# Designing a nanobody against an Hpt domain

The target was an Hpt (histidine phosphotransfer) domain-containing protein from Opitutaceae, or possibly one domain of it. The site was mostly helical, with a hydrophobic patch bordered by polar and charged side chains and an acidic loop.

Target sequence: MPDSIPIIDSSAVENLRALGDNDGGAFLREILGIYFADMPARLRELRERLAEGDQSGFTRAAHTIKGSSANVGAARVRAMAEEIEVRSRTSPIKELAGEVERLADLFDEARRELSGEMGEGKS

Starting nanobody: QVQLQESGGGLVQPGGSLRLSCAASGLISRIFSMSWYRQAPGKERELVATTRIKDGTTQYADSVKGRFTISRDNAKNTVSLQMNSLKPEDTAVYYCNLKFLKDGIAKQYWGQGTQVTVSS

Here is the predicted structure of the unmutated complex.
Amino acid sequence: MPDSIPIIDSSAVENLRALGDNDGGAFLREILGIYFADMPARLRELRERLAEGDQSGFTRAAHTIKGSSANVGAARVRAMAEEIEVRSRTSPIKELAGEVERLADLFDEARRELSGEMGEGKS
Amino acid sequence: QVQLQESGGGLVQPGGSLRLSCAASGLISRIFSMSWYRQAPGKERELVATTRIKDGTTQYADSVKGRFTISRDNAKNTVSLQMNSLKPEDTAVYYCNLKFLKDGIAKQYWGQGTQVTVSS
Repeated sequence: MPDSIPIIDSSAVENLRALGDNDGGAFLREILGIYFADMPARLRELRERLAEGDQSGFTRAAHTIKGSSANVGAARVRAMAEEIEVRSRTSPIKELAGEVERLADLFDEARRELSGEMGEGKS
Repeated sequence: QVQLQESGGGLVQPGGSLRLSCAASGLISRIFSMSWYRQAPGKERELVATTRIKDGTTQYADSVKGRFTISRDNAKNTVSLQMNSLKPEDTAVYYCNLKFLKDGIAKQYWGQGTQVTVSS
């Protein structure tokens, strides 16, 4: 993972703020809340597809994580999910177990940083 | 394949009233808001009114506060805009807008627009 990738893509966050049309951050908070609530299940699915050897299911799960992470500006999560997705098309997915666990760590990092964007000073 | 159909536009005299309606059909996921925007000739599209589906919170442009009321009927997936005390400057094409979540991605859809003309 390149050190130059920011933890948060601020343009994606500002895009979500703009969609809220001066709602005091309510739309952004709802979208981030859904992302935080959904990601543990998506990571579990990725791990389950890996354990089952289900390559097409694994690739699809990585693709979903990539898209939702891009939407909320979790830039490092997006980049790792993209690497996992791309490599899963050409390599046995068992080789990606380390990257799946790193993806989980990057999500924890992104959650901490994005939670700062939801603070009361932003409402 | 969400589709939005506006209705209720037309020609009305200053001081008159109109009620716009917008029906949402197709595959409906997690809807966040339904809104009305308007665009007069030569001007930027502007937000007129919005309602949040989760809690019913509404917001209005300053130029329409006290004159316009947004409401929704969740059973019919319909949002309405009651427009009272209409003025010539309210003349515009009014667009329905739906914001929703599909597969974790925030998206929006626009209706085709309905013309409102306020003229003597």

All structures and shifts in binding described here were computed predictions, not experimental observations. Residues are numbered sequentially along each chain, not by an antibody scheme. Each round altered the incumbent, the best design so far, and was judged against it.

## CDR3 and the target's N71

Round 1 made I105F in CDR3, where isoleucine rested against the target's N71. The change was predicted to be neutral, and the starting design remained the incumbent. Phenylalanine met the same asparagine, so its larger ring found no new partner.

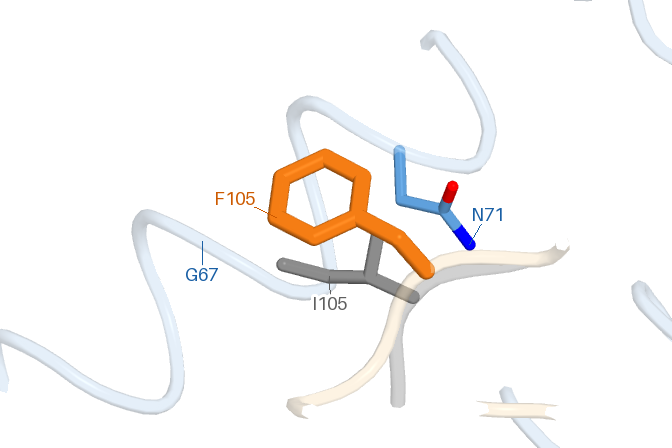
I105F near target G67 and N71, with the old side chain gray, the new one orange and target residues blue. Throughout, dashed lines are the polar contacts of just the one model drawn; only those that persist from model to model count as bonds in the text.

Round 2 replaced the same isoleucine with a polar residue, I105Q. Predicted affinity was about the same. Glutamine also lay against N71, although binder Q59 lost contact with target D23. This position apparently did not require a hydrophobic side chain.

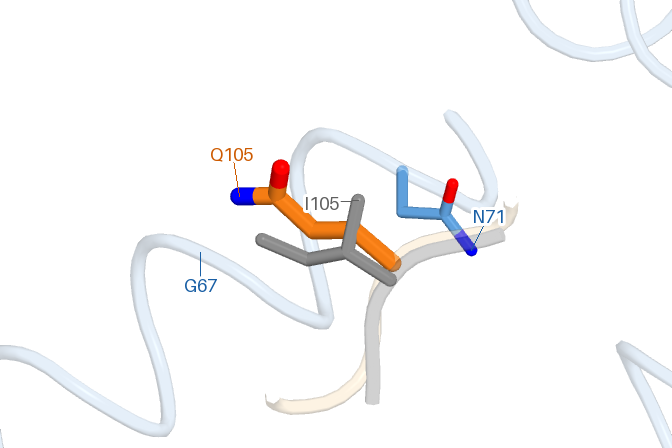
I105Q beside target G67 and N71.

In round 3, F100Y added a hydroxyl to a CDR3 ring that had no consistent target contact. It was predicted to be tolerated, without gain. Tyrosine likewise found no partner, and the backbone hydrogen bond from binder G104 to target N71 disappeared at no evident cost.

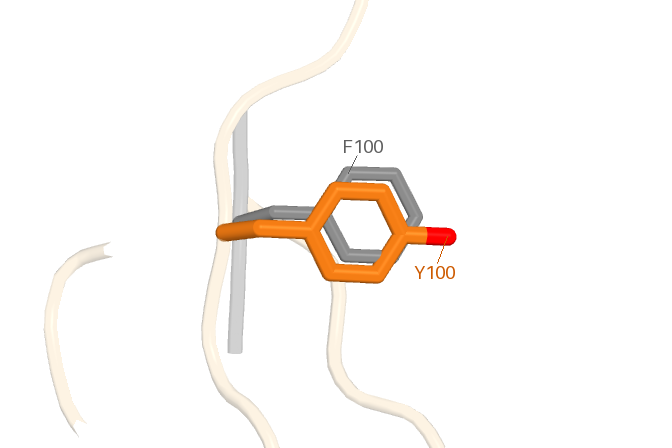
F100Y, with no target residue near enough to draw.

Round 4 changed that hydrogen-bonding glycine itself, G104N. The variant roughly matched the incumbent in silico and was not kept. Asparagine touched target S68 and gave up the bond to N71, perhaps an even trade.

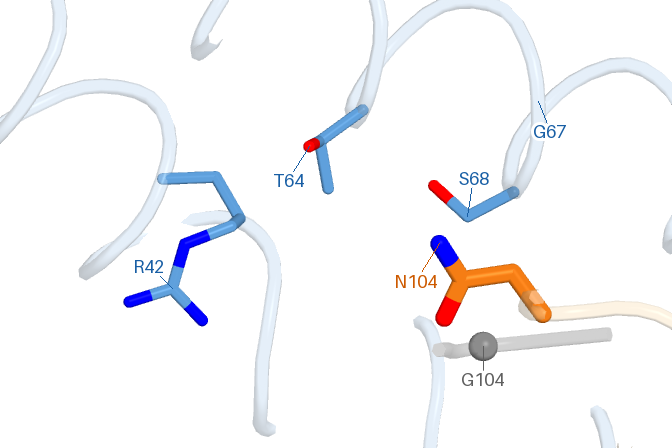
G104N among target R42, T64, G67 and S68.

## The target helix from F27 to I34

Round 5 combined R30N/R52N. The binder's R30, in CDR1, had leaned on target I34, while R52, in CDR2, formed a salt bridge with target E30. Predicted affinity was lower, and the nanobody could not be placed reliably. Short, neutral asparagines probably lacked the reach and charge of the arginines, but this round could not separate the two changes.

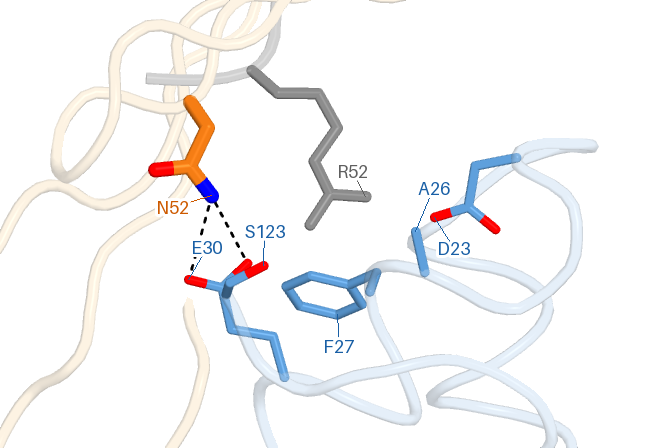
R52N with target D23, A26, F27, E30 and S123.

Round 6 tried L101I at a CDR3 leucine that sat against target I31 and I34. This was predicted to be neutral. Isoleucine, equally large and hydrophobic, kept both contacts, although the salt bridge from binder R52 to target E30 dropped out.

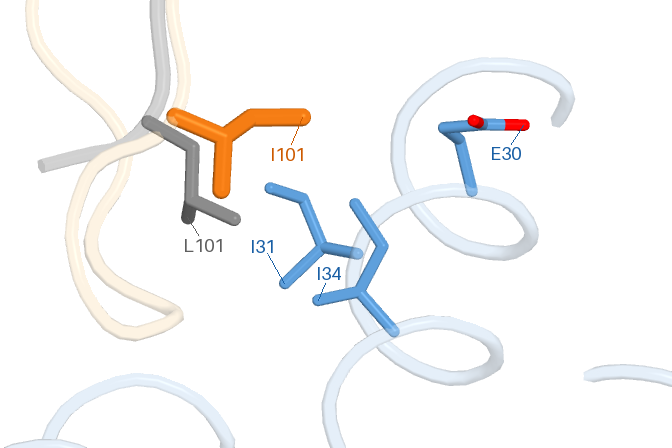
L101I near target E30, I31 and I34.

Round 7 made R52L alone, replacing the arginine that paired with target E30. The change was expected to reduce affinity, and no dependable binding geometry emerged. Leucine plausibly suited these acidic surroundings poorly. Since round 6 had lost the bridge without penalty, the arginine's general charge or polarity may have mattered more than that one pairing.

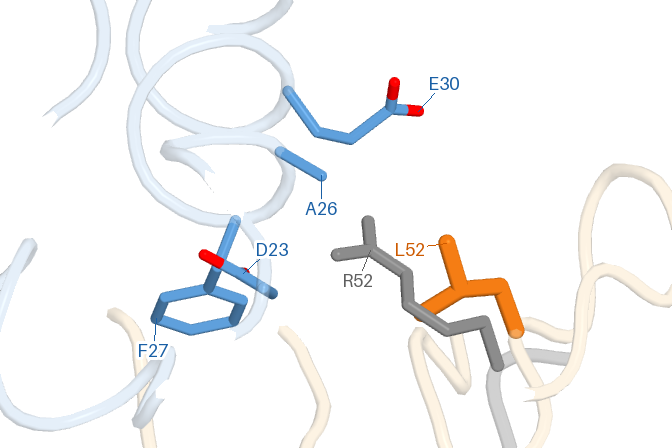
R52L with target D23, A26, F27 and E30.

Round 8 introduced K54N/A106Y. The binder's K54, in CDR2, had only grazed target E30; A106, in CDR3, touched target F27 and I31 and hydrogen-bonded through its backbone to N71. The pair underperformed in silico, leaving the complex uncertain. Tyrosine may have been too bulky for the space, though the lost lysine charge could also have contributed.

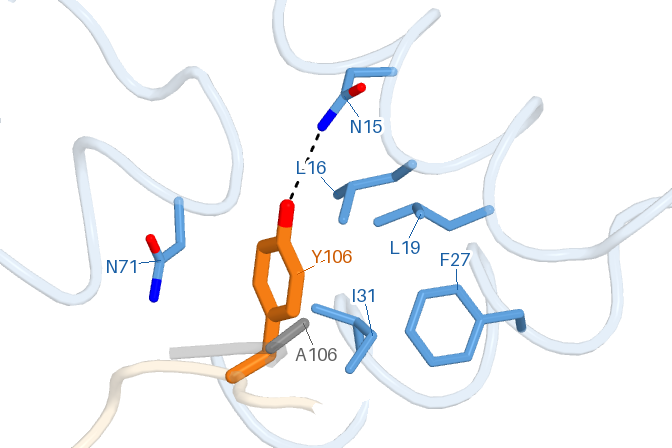
A106Y among target N15, L16, L19, F27, I31 and N71.

In round 9, L101Q put an amide where leucine had met target I31 and I34. Predicted affinity hardly moved. Glutamine held no lasting contact, and the links from binder Q59 to target D23 and from binder G104 to target N71 were lost. The contacts did not explain this tolerance.

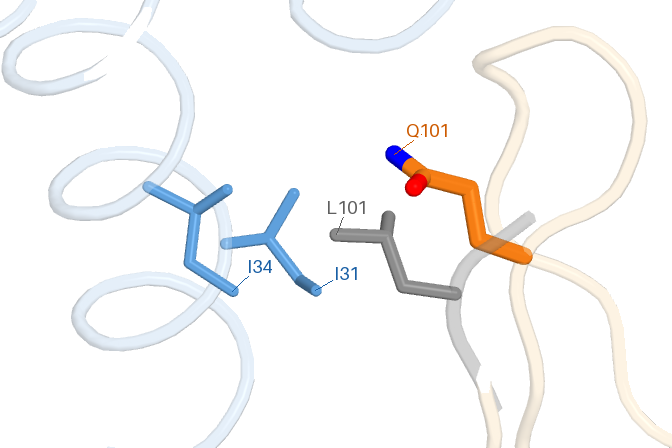
L101Q beside target I31 and I34.

Round 10 gave the same leucine a shorter amide replacement, L101N. It was predicted to be deleterious, so the starting design still stood. There was no trustworthy structure to inspect, but asparagine may have placed its polar group against the isoleucines, whereas the longer glutamine could turn away.

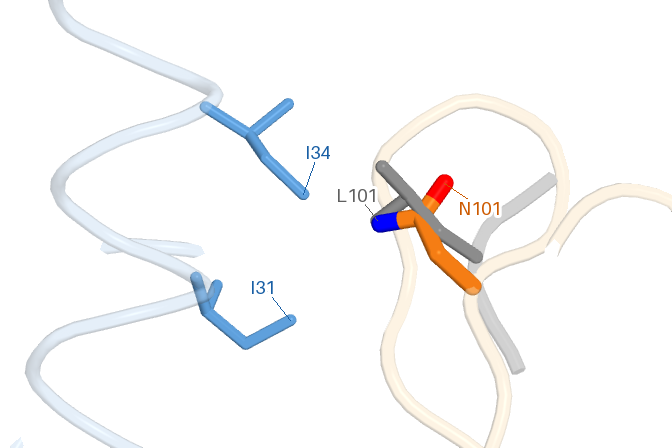
L101N beside target I31 and I34.

Round 11 made F32L in CDR1, where phenylalanine lay against target F27 and E30. Predicted affinity was higher, and the variant became the incumbent. Leucine kept F27 and no longer touched E30. A smaller hydrophobic side chain may have fitted more comfortably beside the target's aromatic ring.

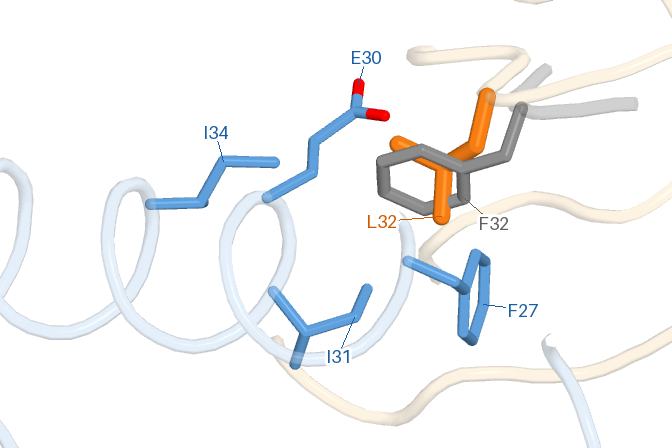
F32L with target F27, E30, I31 and I34.

Round 12 added I53V/L101M. The binder's I53, in CDR2, had no regular partner, and L101 now touched only target I34. The pair was predicted to be beneficial, and both changes were carried forward. V53 still lacked a steady contact, while M101 reached target I31 and I34, and binder A106 regained I31. Flexible, nonpolar methionine may have followed the helix surface better, but neither change was tested alone.

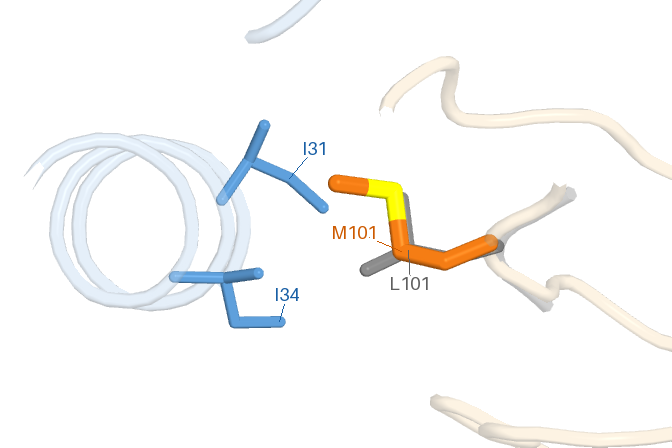
L101M beside target I31 and I34.

Round 13 tested L32T at the leucine that rested on target F27. The variant underperformed badly in silico and had no reliable placement. Threonine, short, polar and branched near the backbone, probably could not cover the hydrophobic surface that both leucine and phenylalanine had reached.

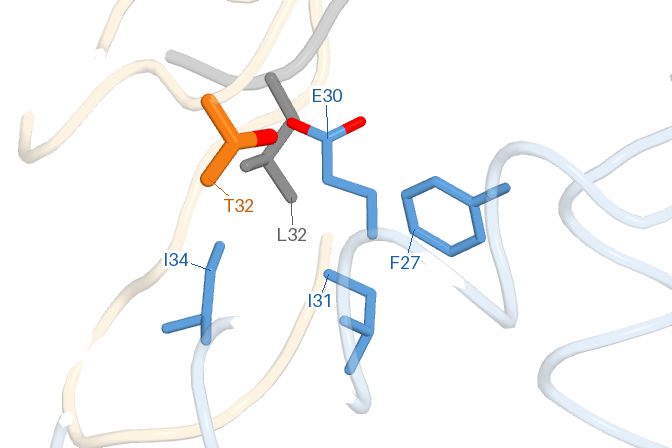
L32T with target F27, E30, I31 and I34.

## The CDR3 tip and its surroundings

Round 14 made A106V, at an alanine that touched target I31 and bonded through its backbone to N71. The change was expected to enhance affinity greatly, and it joined the incumbent. Valine preserved those interactions and also reached target L16 and F27, while binder G104 recovered its backbone bond to N71. The added methyl groups apparently filled a small hydrophobic hollow, one that tyrosine might have overfilled.

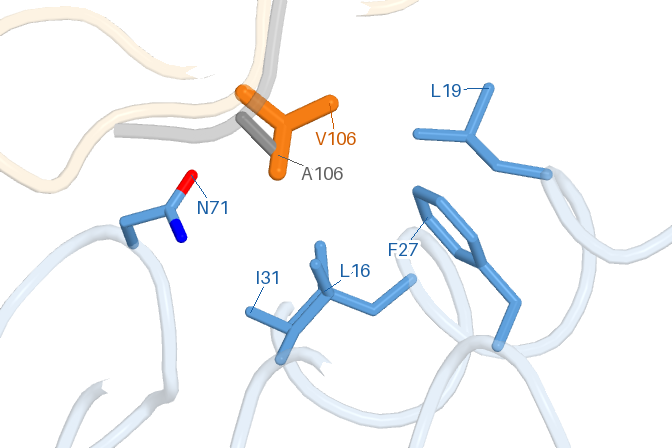
A106V among target L16, L19, F27, I31 and N71.

In round 15, G104D replaced the glycine whose backbone bonded to target N71. It was predicted to be severely damaging. Aspartate formed a salt bridge with target R42 and touched S68, but sat close to the negatively charged D38. The bond to N71 vanished, binder I105 left target G67 and N71, and binder K54 left target E30. Because neutral asparagine had been tolerated in the starting design, charge repulsion seemed a likelier cause than size alone.

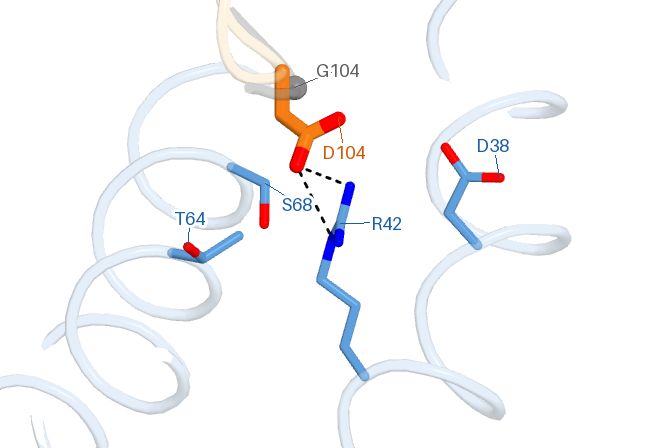
G104D among target D38, R42, T64 and S68.

Round 16 combined L32F/D103E. The binder's L32 by now contacted target F27 and I31, while D103, in CDR3, only brushed target R42, T64 and S68. Predicted affinity was much lower. E103 remained just as peripheral, and F32 spread over target F27, E30, I31 and I34, yet binder Y37, K54 and Q59 lost their packing against target D21, E30 and D23, respectively. The ring may have wedged the surfaces apart, in keeping with round 11, although a role for D103E could not be excluded.

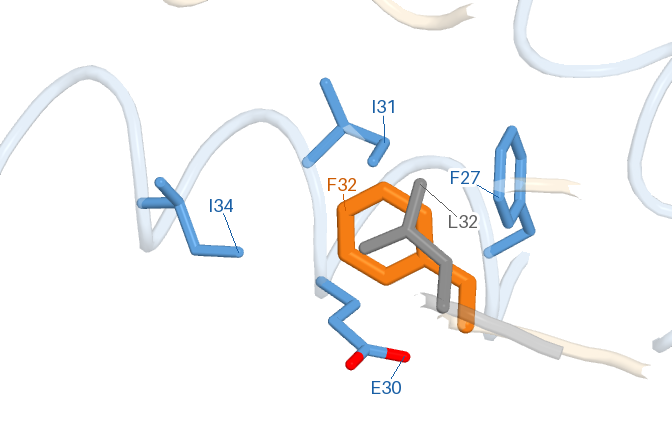
L32F with target F27, E30, I31 and I34.

## The interface as a whole

The best design was the incumbent from round 14, F32L/I53V/L101M/A106V. Its predicted affinity was far higher than that of the starting nanobody, and its interface was modelled with confidence.

Final nanobody: QVQLQESGGGLVQPGGSLRLSCAASGLISRILSMSWYRQAPGKERELVATTRVKDGTTQYADSVKGRFTISRDNAKNTVSLQMNSLKPEDTAVYYCNLKFMKDGIVKQYWGQGTQVTVSS

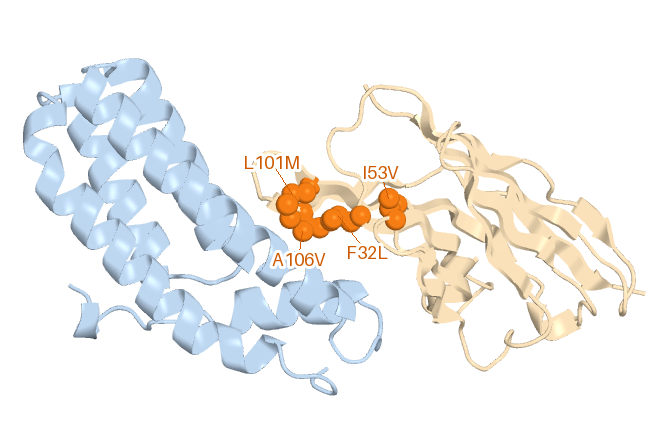
The final complex, with the target pale blue, the binder pale orange and side chains that differ from the start as orange spheres.

The predictions favored moderately sized nonpolar side chains over the target's hydrophobic patch. These were leucine at binder position 32 against F27 and I31, valine at 106 against L16, F27 and I31, and methionine at 101, introduced together with V53, against I31 and I34. Fit appeared to count for more than bulk.

Around that core, the favored design complemented the target's acidic rim. Binder R30 and R52 formed salt bridges with target D38 and E30, respectively, while binder Y37 and Q59 hydrogen-bonded to target D21. Binder K99 lay against target L19 and F27, and the backbones of binder G104 and V106 held target N71. Positions 100 and 105 accepted the replacements tried, without gain.

The predictions argued against threonine at binder position 32, asparagine at 101, leucine at 52 and aspartate at 104, near target D38. They also disfavored phenylalanine relative to leucine at 32 and, less certainly because it came with another change, tyrosine at 106.